# Side-chain replacements in a minibinder against MutT

The target was the 8-oxo-dGTP pyrophosphatase MutT (NUDIX family) from Nonomuraea.

Target sequence: MPPLHTPRPGPALPSPAGGVMGEAGQLLPFDLLKAQVKANLALLRPVSAPVGDGLRRAAVAVCVLRDGERPPYTIVIKRAARGRNAGQWALPGGRLEDGEQATEGALRELAEETAVTGMEVAGVLDDYVTDSGFVITPVVAFGGPADPRPDAREVASVHRVPLDRLLAPGVPRWNQGLLQMPLGPGIVIHAPTGAILWQFAEVALRGRELRVSGVSQPHWTRT

Starting binder sequence: DPDEEFFREFRKEVRITTRNLRHAARLLRADPGDRDAAALVRHLIRRLRELFSEERAYRAARR

A model of the two together, with the target as the first chain:
């Protein structure tokens, strides 16, 4: 039943602490945004998953790139049409080499797959253990300007996602108990990548607390 | 109750902003030339001022 009168709006609630959105819905300037993200990540105690028998280590890059006067962006890739994981949305990344740290591996794979180099690590997010037996360490790093270009042997396309798209209404959404990150036309991303991006948005960009270890993968991502 | 919700969120925001400020200040004390930490400290001080300004405006609207 609608009310008989429309009350005047009260003052807005305060903006969430630790957020990278400033006045008028604009992101903080790049260097201050980086400093805020680094602080948010430093206050997260990231969960490291034990790498026991049968588990393999991987790292992915959540990069944040300057884009001149335009908002900074991250990138997602579409895997090449041939081979394993063809056509899937992913963050740049791959298996760690023997003795390689997650930060090294994430930045190496970012460079190999997209030609993006010159990154400064800001921190890490929680390990995500995939149904296929990978322990993925997401590495957050800042840099640019850059011109991301796919290495056609592994990557079909590279897509820029403005950071404020991760904070948009309707992101995340849930469909039949599965997390979806709708990040652009034809770009709907599920766990693991979607869960990692959800934690990045909530922890690094909003300064909130969120764990994503309980976010289920669709069966078609279990390869 | 809207007043309770506002002041609960206000106290939460102050607490979280103060925790971030203490962290940034610790970084700046460890390295006084850290320009990122210095900028973050200034930003967080400004944010605290904004929060208390919002609280004063809320109280004035309630009389």
């Amino acid at each position: 039943m609608p009310p008989l009168h429309t009350p005047r709006p009260g003052p807005a609630l305060p903006s969430p602490a630790g957020g990278v959105m400033g006045e008028a819905g604009q992101l903080l300037p790049f260097d201050l945004l980086k400093a805020q993200v680094k602080a948010n990540l430093a206050l997260l105690r990231p969960v490291s998953a034990p790498v026991g028998d049968g588990l393999r280590r991987a790292a992915v890059a959540v990069c944040v790139l300057r884009d001149g006067e335009r908002p900074p962006y991250t990138i997602v890739i579409k895997r090449a049409a041939r081979g394993r994981n063809a056509g899937q949305w992913a963050l740049p990344g791959g298996r760690l080499e023997d003795g390689e740290q997650a930060t090294e591996g994430a930045l190496r794979e970012l460079a190999e797959e997209t030609a993006v180099t010159g990154m400064e690590v800001a921190g890490v997010l929680d390990d995500y253990v995939t149904d296929s037996g990978f322990v993925i360490t997401p590495v957050v790093a800042f840099g640019g300007p850059a011109d991301p270009r796919p290495d056609a042997r592994e990557v079909a396309s590279v897509h820029r996602v403005p950071l404020d798209r991760l904070l948009a209404p309707g992101v995340p959404r849930w469909n039949q108990g599965l997390l979806q990150m709708p990040l652009g036309p034809g770009i709907v991303i599920h766990a693991p990548t979607g869960a990692i991006l959800w934690q990045f948005a909530e922890v690094a960009l909003r300064g909130r607390e969120l764990r994503v270890s309980g976010v289920s993968q669709p069966h078609w991502t279990r390869t | 109750d809207p007043d309770e919700e506002f002041f609960r969120e206000f106290r939460k925001e102050v607490r979280i902003t103060t925790r971030n400020l203490r962290h940034a200040a610790r970084l700046l004390r460890a390295d006084p030339g850290d320009r990122d930490a210095a900028a973050l400290v200034r930003h967080l001080i400004r944010r605290l001022r904004e929060l208390f300004s919002e609280e004063r405006a809320y109280r004035a609207a309630r009389r």

Every structure described here, and every gain, loss or lack of change, was computed rather than measured.

## 1. E54L

E54, on the binder's second helix, only grazed target P14. Replacing it with leucine was predicted to be damaging relative to the starting design. The candidate could not be placed reliably on the target, so there were no contacts to explain the loss.

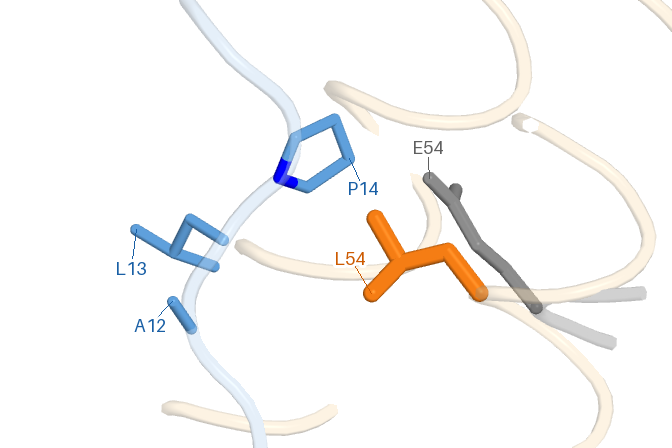
E54L near target A12, L13 and P14, with the old side chain in gray, the new one in orange and target residues in blue. Throughout, dashed lines are the polar contacts of just the one model drawn; only those that persist from model to model count as bonds in the text.

## 2. L44Q

Binder L44, also on helix 2, lay at the edge of contact with target Q36. Glutamine here was predicted to be severely damaging, and no convincing binding mode emerged. Leucine may have been supporting local packing in a way that a flexible amide could not.

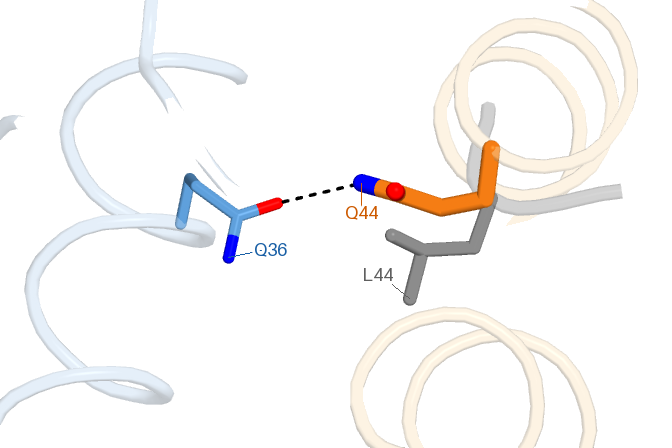
L44Q beside target Q36.

## 3. R19F/D36F

This candidate put a phenylalanine on each helix. Binder R19, on helix 1, had brushed target L43 and E209, while D36, on helix 2, had brushed target D31 and A35. The prediction for the pair was strongly damaging. Its position on the target was uncertain, and the loss could not be assigned to either ring.

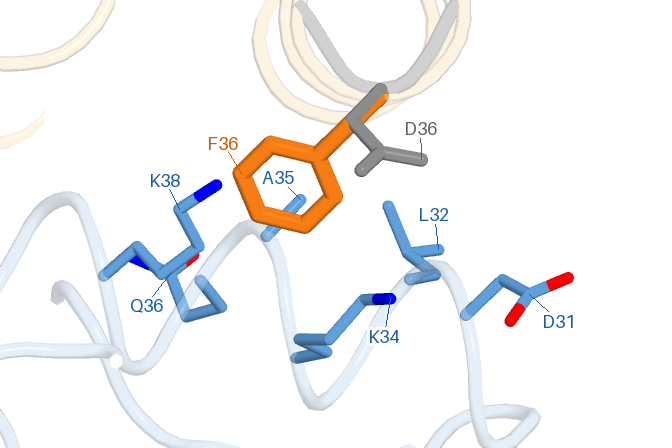
D36F laid onto the earlier design's pose, near target D31, L32, K34 and A35.

## 4. R19Y

Binder R19, with its marginal contacts to target L43 and E209, was next changed alone, to tyrosine. This too was predicted to be highly damaging, and it gave no dependable complex. A change at position 19 was thus enough for a large loss, perhaps through the ring's bulk or the missing charge.

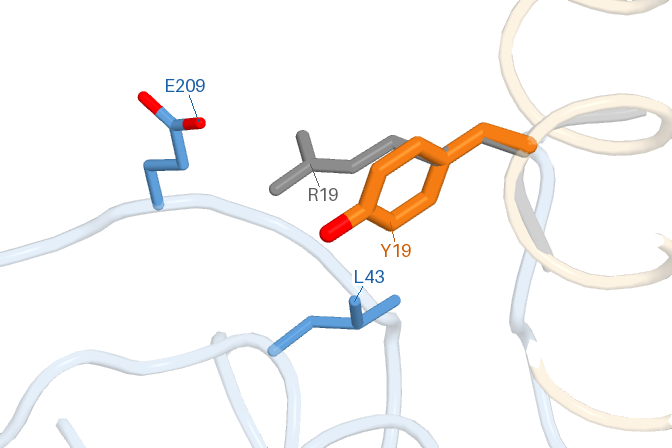
R19Y superimposed on the earlier design's pose, with target L43 and E209.

## 5. R19M

Methionine took the place of the same binder arginine, at the fringe of target L43 and E209. Again the replacement was predicted to be very damaging, and the binding mode was unresolved. Since a slender, flexible chain also fared badly, the likelier common cause was loss of arginine's charged, hydrogen-bonding tip. The starting design remained the running best.

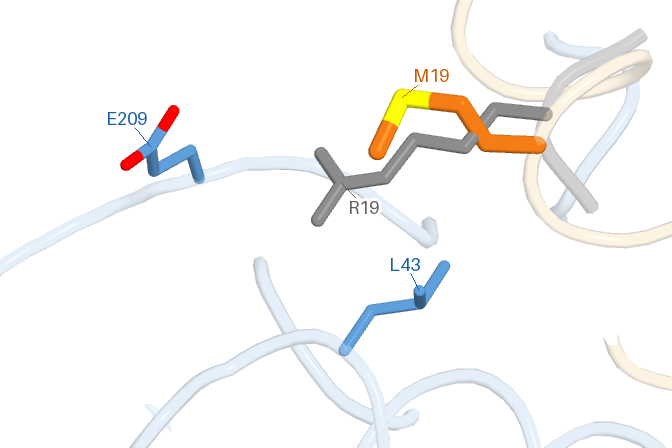
R19M with target L43 and E209.

## 6. L44H

On helix 2, binder L44, lightly touching target Q36, became histidine. The replacement was predicted to be strongly advantageous, and this candidate became the running best.

H44 rested against target G19 and hydrogen-bonded to target Q36. Helix 1 engaged further as well: binder E9 formed a salt bridge with target R208, and binder E13 and R19 hydrogen-bonded to the backbone of target G18 and G207, respectively. In exchange, binder L40 lost its packing against target A35 and Q36, and binder H43 against target L32. Polarity alone was an unlikely explanation, given the glutamine result. More plausibly, the flat imidazole could lie close to a glycine while holding a ring nitrogen in position for the target's Q36.

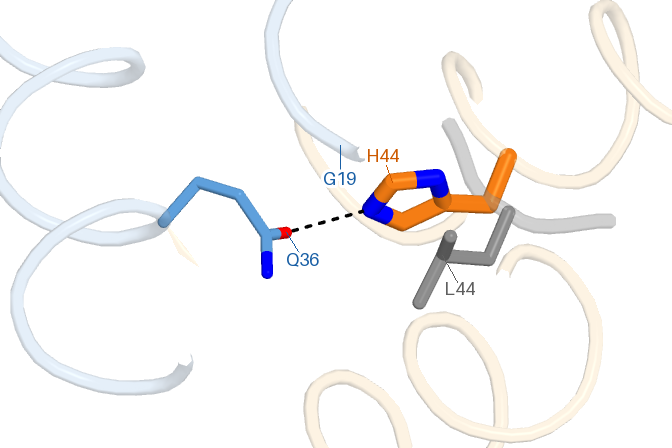
L44H with target G19 and Q36.

## 7. E13M

In the new running best, E13 on binder helix 1 lay against target P16, hydrogen-bonded to the backbone of A17 and G18, and paired with the charge of R208. Exchanging it for methionine was predicted to be severely damaging. No trustworthy placement resulted, probably because methionine could replace neither the carboxylate's hydrogen bonds nor its salt bridge.

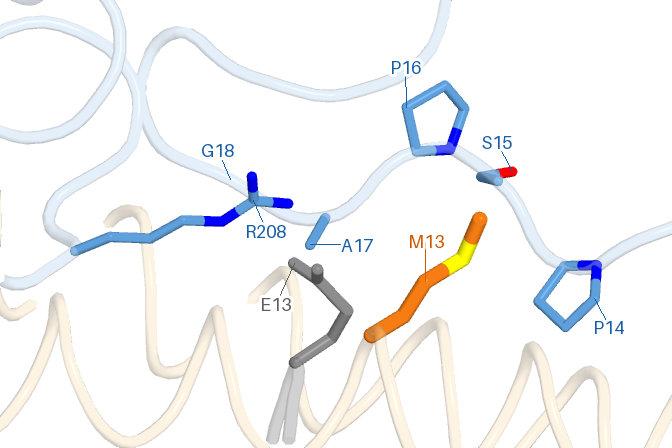
E13M beside target residues P14 to G18 and R208.

## 8. E54L

Leucine was tried again at binder position 54, now alongside H44. In this background, E54 hydrogen-bonded to both the backbone and the side chain of target S15. The predicted effect was heavily damaging. L54 settled against target P14, and binder L40 regained target A35, but this packing apparently did not make up for the lost hydrogen bonds or the cost of fitting a branched side chain beside the loop.

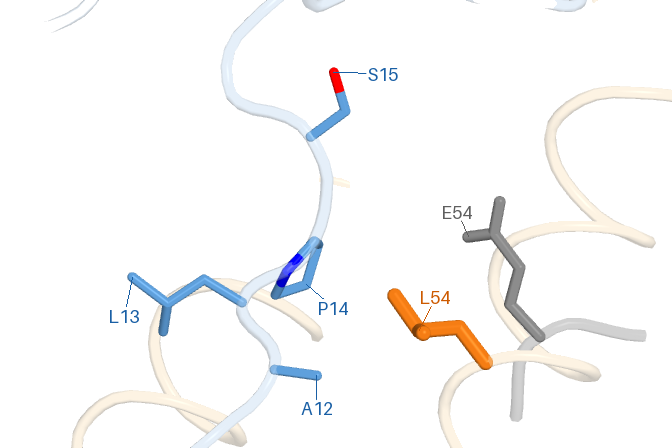
E54L alongside target A12, L13, P14 and S15.

## 9. K12L/E54A

Binder K12, on helix 1, had pressed against target R208, bringing like charges together, while binder E54 had its hydrogen bonds to target S15. Changing them to leucine and alanine was predicted to be advantageous, and both replacements joined H44 in the running best.

L12 kept the contact with target R208 without the repulsion, and A54 met target L13. Packing along the target's loop was redistributed: binder F10 gained L13 and binder L51 gained P14, whereas binder E5 lost L13 and binder F6 and E9 lost P14. Relief of the charge clash may have helped, and alanine may have fitted where leucine did not, but neither replacement was tested alone.

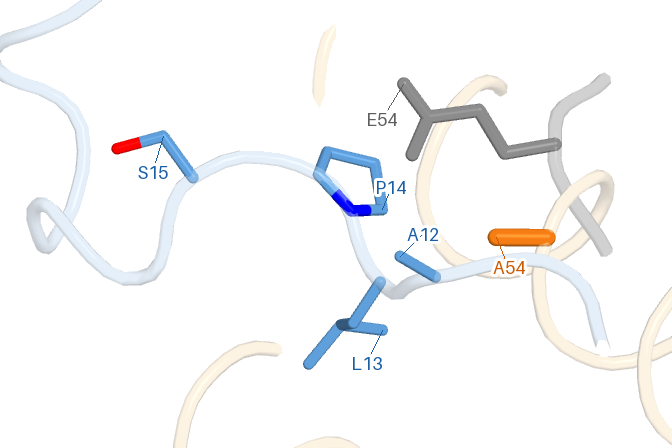
E54A alongside target A12, L13, P14 and S15.

## 10. L40E/Y58L

Both replacements fell on helix 2, where binder L40 had leaned on target L32 and binder Y58 on target P11. Together they were predicted to be very damaging, leaving no well-defined complex. A carboxylate facing a leucine would be a poor match, and removing a ring from beside a proline could also have cost packing, but the two effects could not be separated.

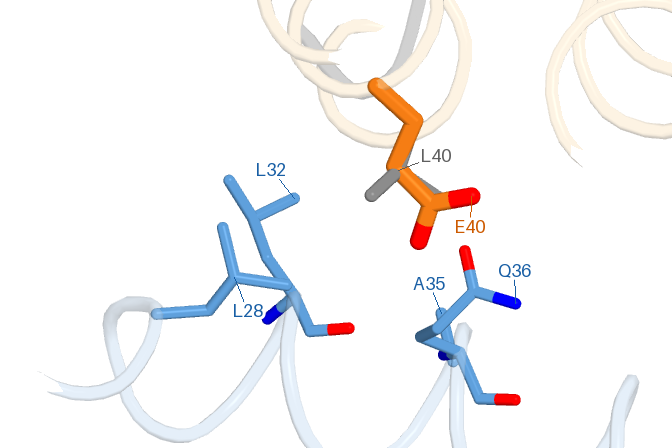
L40E laid onto the earlier design's pose, among target L28, L32, A35 and Q36.

## 11. N20Y

N20, on binder helix 1, hydrogen-bonded to the backbone of target G18 and both touched and hydrogen-bonded to target Q36. Tyrosine was predicted to be tolerated, with essentially no change, and was not carried forward.

The ring spread across target A17, G18, A39, N40 and L43, with a hydrogen bond to N40, and the binder shifted. Binder E13 and I16 picked up target A17, and binder D36 formed a salt bridge with target K34. However, binder L12 and E13 let go of target R208, and binder R19 no longer packed against target L43. The gains and losses seemed to cancel.

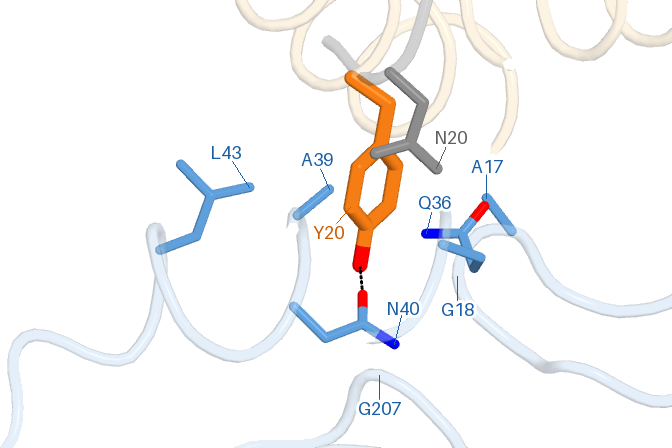
N20Y among target A17, G18, Q36, A39, N40 and L43.

## 12. D36I

Binder D36, early in helix 2, sat against target L32. With isoleucine there, the prediction was advantageous, and the candidate took over as the running best. I36 contacted both D31 and L32 on the target helix. A nonpolar side chain probably suited the leucine better, and it also removed a negative charge from the vicinity of the target's aspartate.

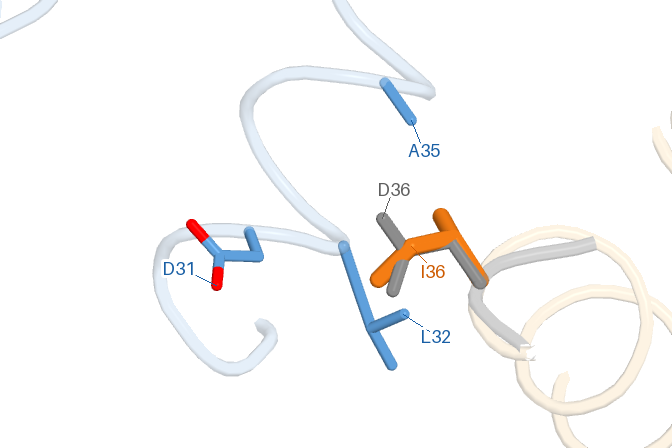
D36I with target D31, L32 and A35.

## 13. F10K/N20D

This candidate introduced two charges on helix 1. Binder F10 had covered target L13, and binder N20 had linked target Q36 and the backbone of G18. The combination was predicted to be severely damaging.

Neither new residue held a lasting contact with the target, and the binder moved. Its F6 left target L13, its E13 lost the salt bridge to target R208, and its H44 came off target G19. Lysine presumably made a poor partner for leucine, and aspartate lacks the side-chain hydrogen-bond donor that asparagine and tyrosine both offer. Either could have started the disruption.

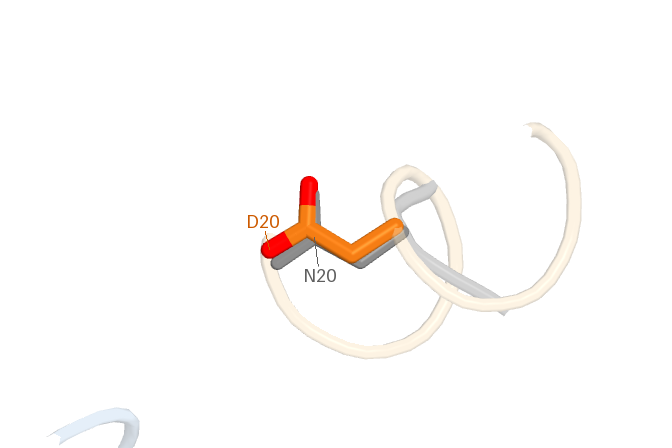
N20D with the old binder laid onto the new pose, and no target residue near enough to be drawn.

## 14. F10Y/R19E

On helix 1, binder F10, in contact with target L13, became tyrosine. Binder R19, which lay against target L43 and hydrogen-bonded to the backbone of G207, became glutamate. The pair was predicted to be damaging.

Y10 still reached target L13, but E19 made no persistent contact, and binder N20 lost its packing against target Q36. The contacts and the earlier results at position 19 pointed toward the charge reversal, although a contribution from tyrosine could not be excluded.

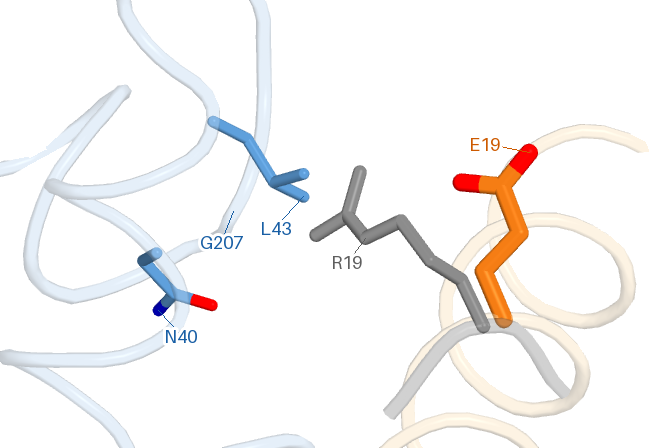
R19E near target N40, L43 and G207.

## 15. I16M/R46I

Binder I16, on helix 1, had nestled against target G18 and R208, while binder R46, on helix 2, had lain along target E23 and formed a salt bridge with it. Methionine and isoleucine in their places were predicted to be strongly damaging. M16 only skimmed target G207, and I46 hardly reached target E23. Each helix had given up a contact, and either loss, or both, could have been responsible.

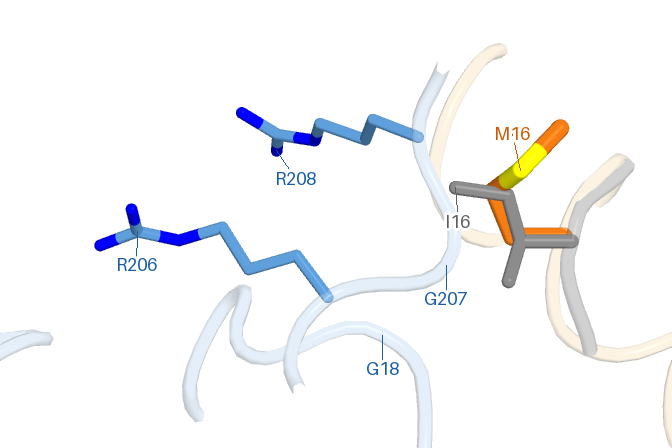
I16M with target G18, R206, G207 and R208.

## 16. I16Y

Here binder I16, between target G18 and R208, was changed alone, to tyrosine. The predicted outcome was highly damaging. Y16 retained target R208 but not G18, and binder N20 no longer packed against target Q36. The site seemed to prefer isoleucine's compact, branched shape, a reading also consistent with the methionine candidate.

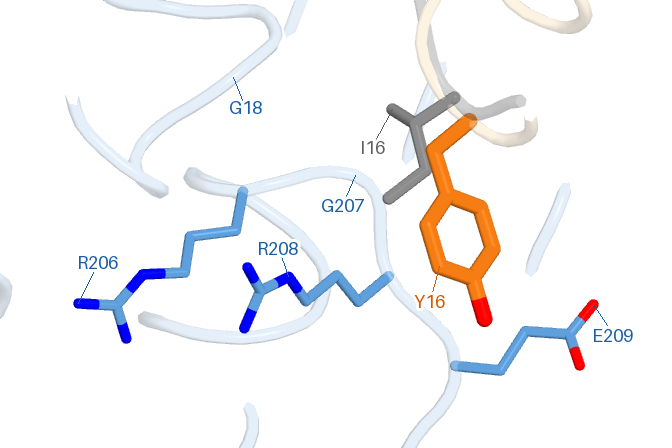
I16Y with target G18 and residues R206 to E209.

## 17. R47K

R47, on binder helix 2, hydrogen-bonded to the backbone of target S15. Lysine was predicted to be tolerated, with no appreciable difference, and the running best kept its arginine. K47 made only a glancing contact with target G18, which suggested that the hydrogen bond was dispensable, at least while the position stayed positively charged.

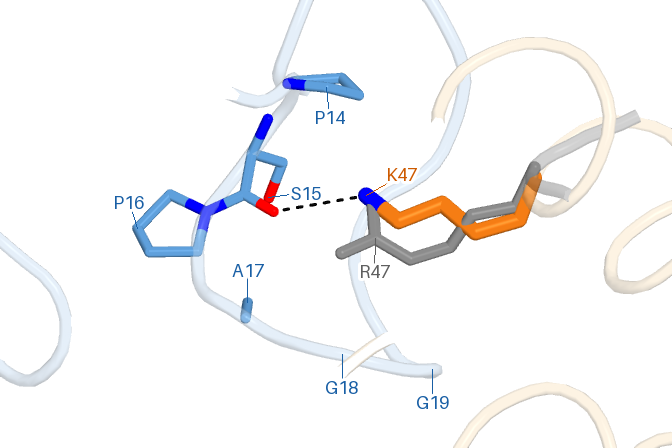
R47K beside target residues P14 to G19.

## The final design and what the predictions favored

The best design overall was candidate 12, carrying K12L/D36I/L44H/E54A. Relative to the start, this set was predicted to be strongly advantageous, and its interface was modelled with confidence.

Final binder sequence: DPDEEFFREFRLEVRITTRNLRHAARLLRADPGDRIAAALVRHHIRRLRELFSAERAYRAARR

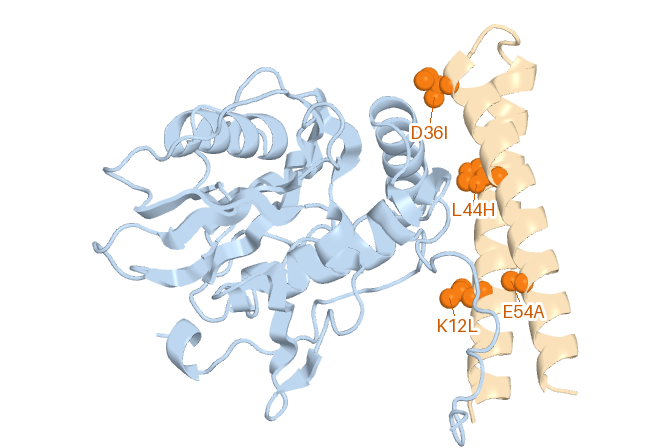
The whole final complex, with the target in pale blue, the binder in pale orange and the side chains that differ from the start as orange spheres.

The predictions favored a binder whose two helices both engaged the target's P11 to G19 loop, with polar groups meeting its backbone. On the binder, that meant glutamate at 13 for target G18 and R208, histidine at 44 for target G19 and Q36, and a compact isoleucine at 16 between target G18 and R208. Arginine at 19, reaching target L43 and the G207 backbone, was preferred to every alternative tried. Position 20 accepted asparagine or tyrosine, and position 47 either arginine or lysine.

Around this center, the predictions leaned toward nonpolar side chains, most clearly isoleucine at binder position 36 against target L32. Paired replacements gave less direct support for the binder's L12 beside target R208, F10 and A54 at target L13, and L40 at target L32, as well as for a salt bridge from binder R46 to target E23. The binder changes to avoid, by these predictions, were removing the charged groups at 13 or 19, lengthening or enlarging the side chain at 16, putting glutamine at 44 or leucine at 54, and probably turning a new charge toward the target's L13 or L32.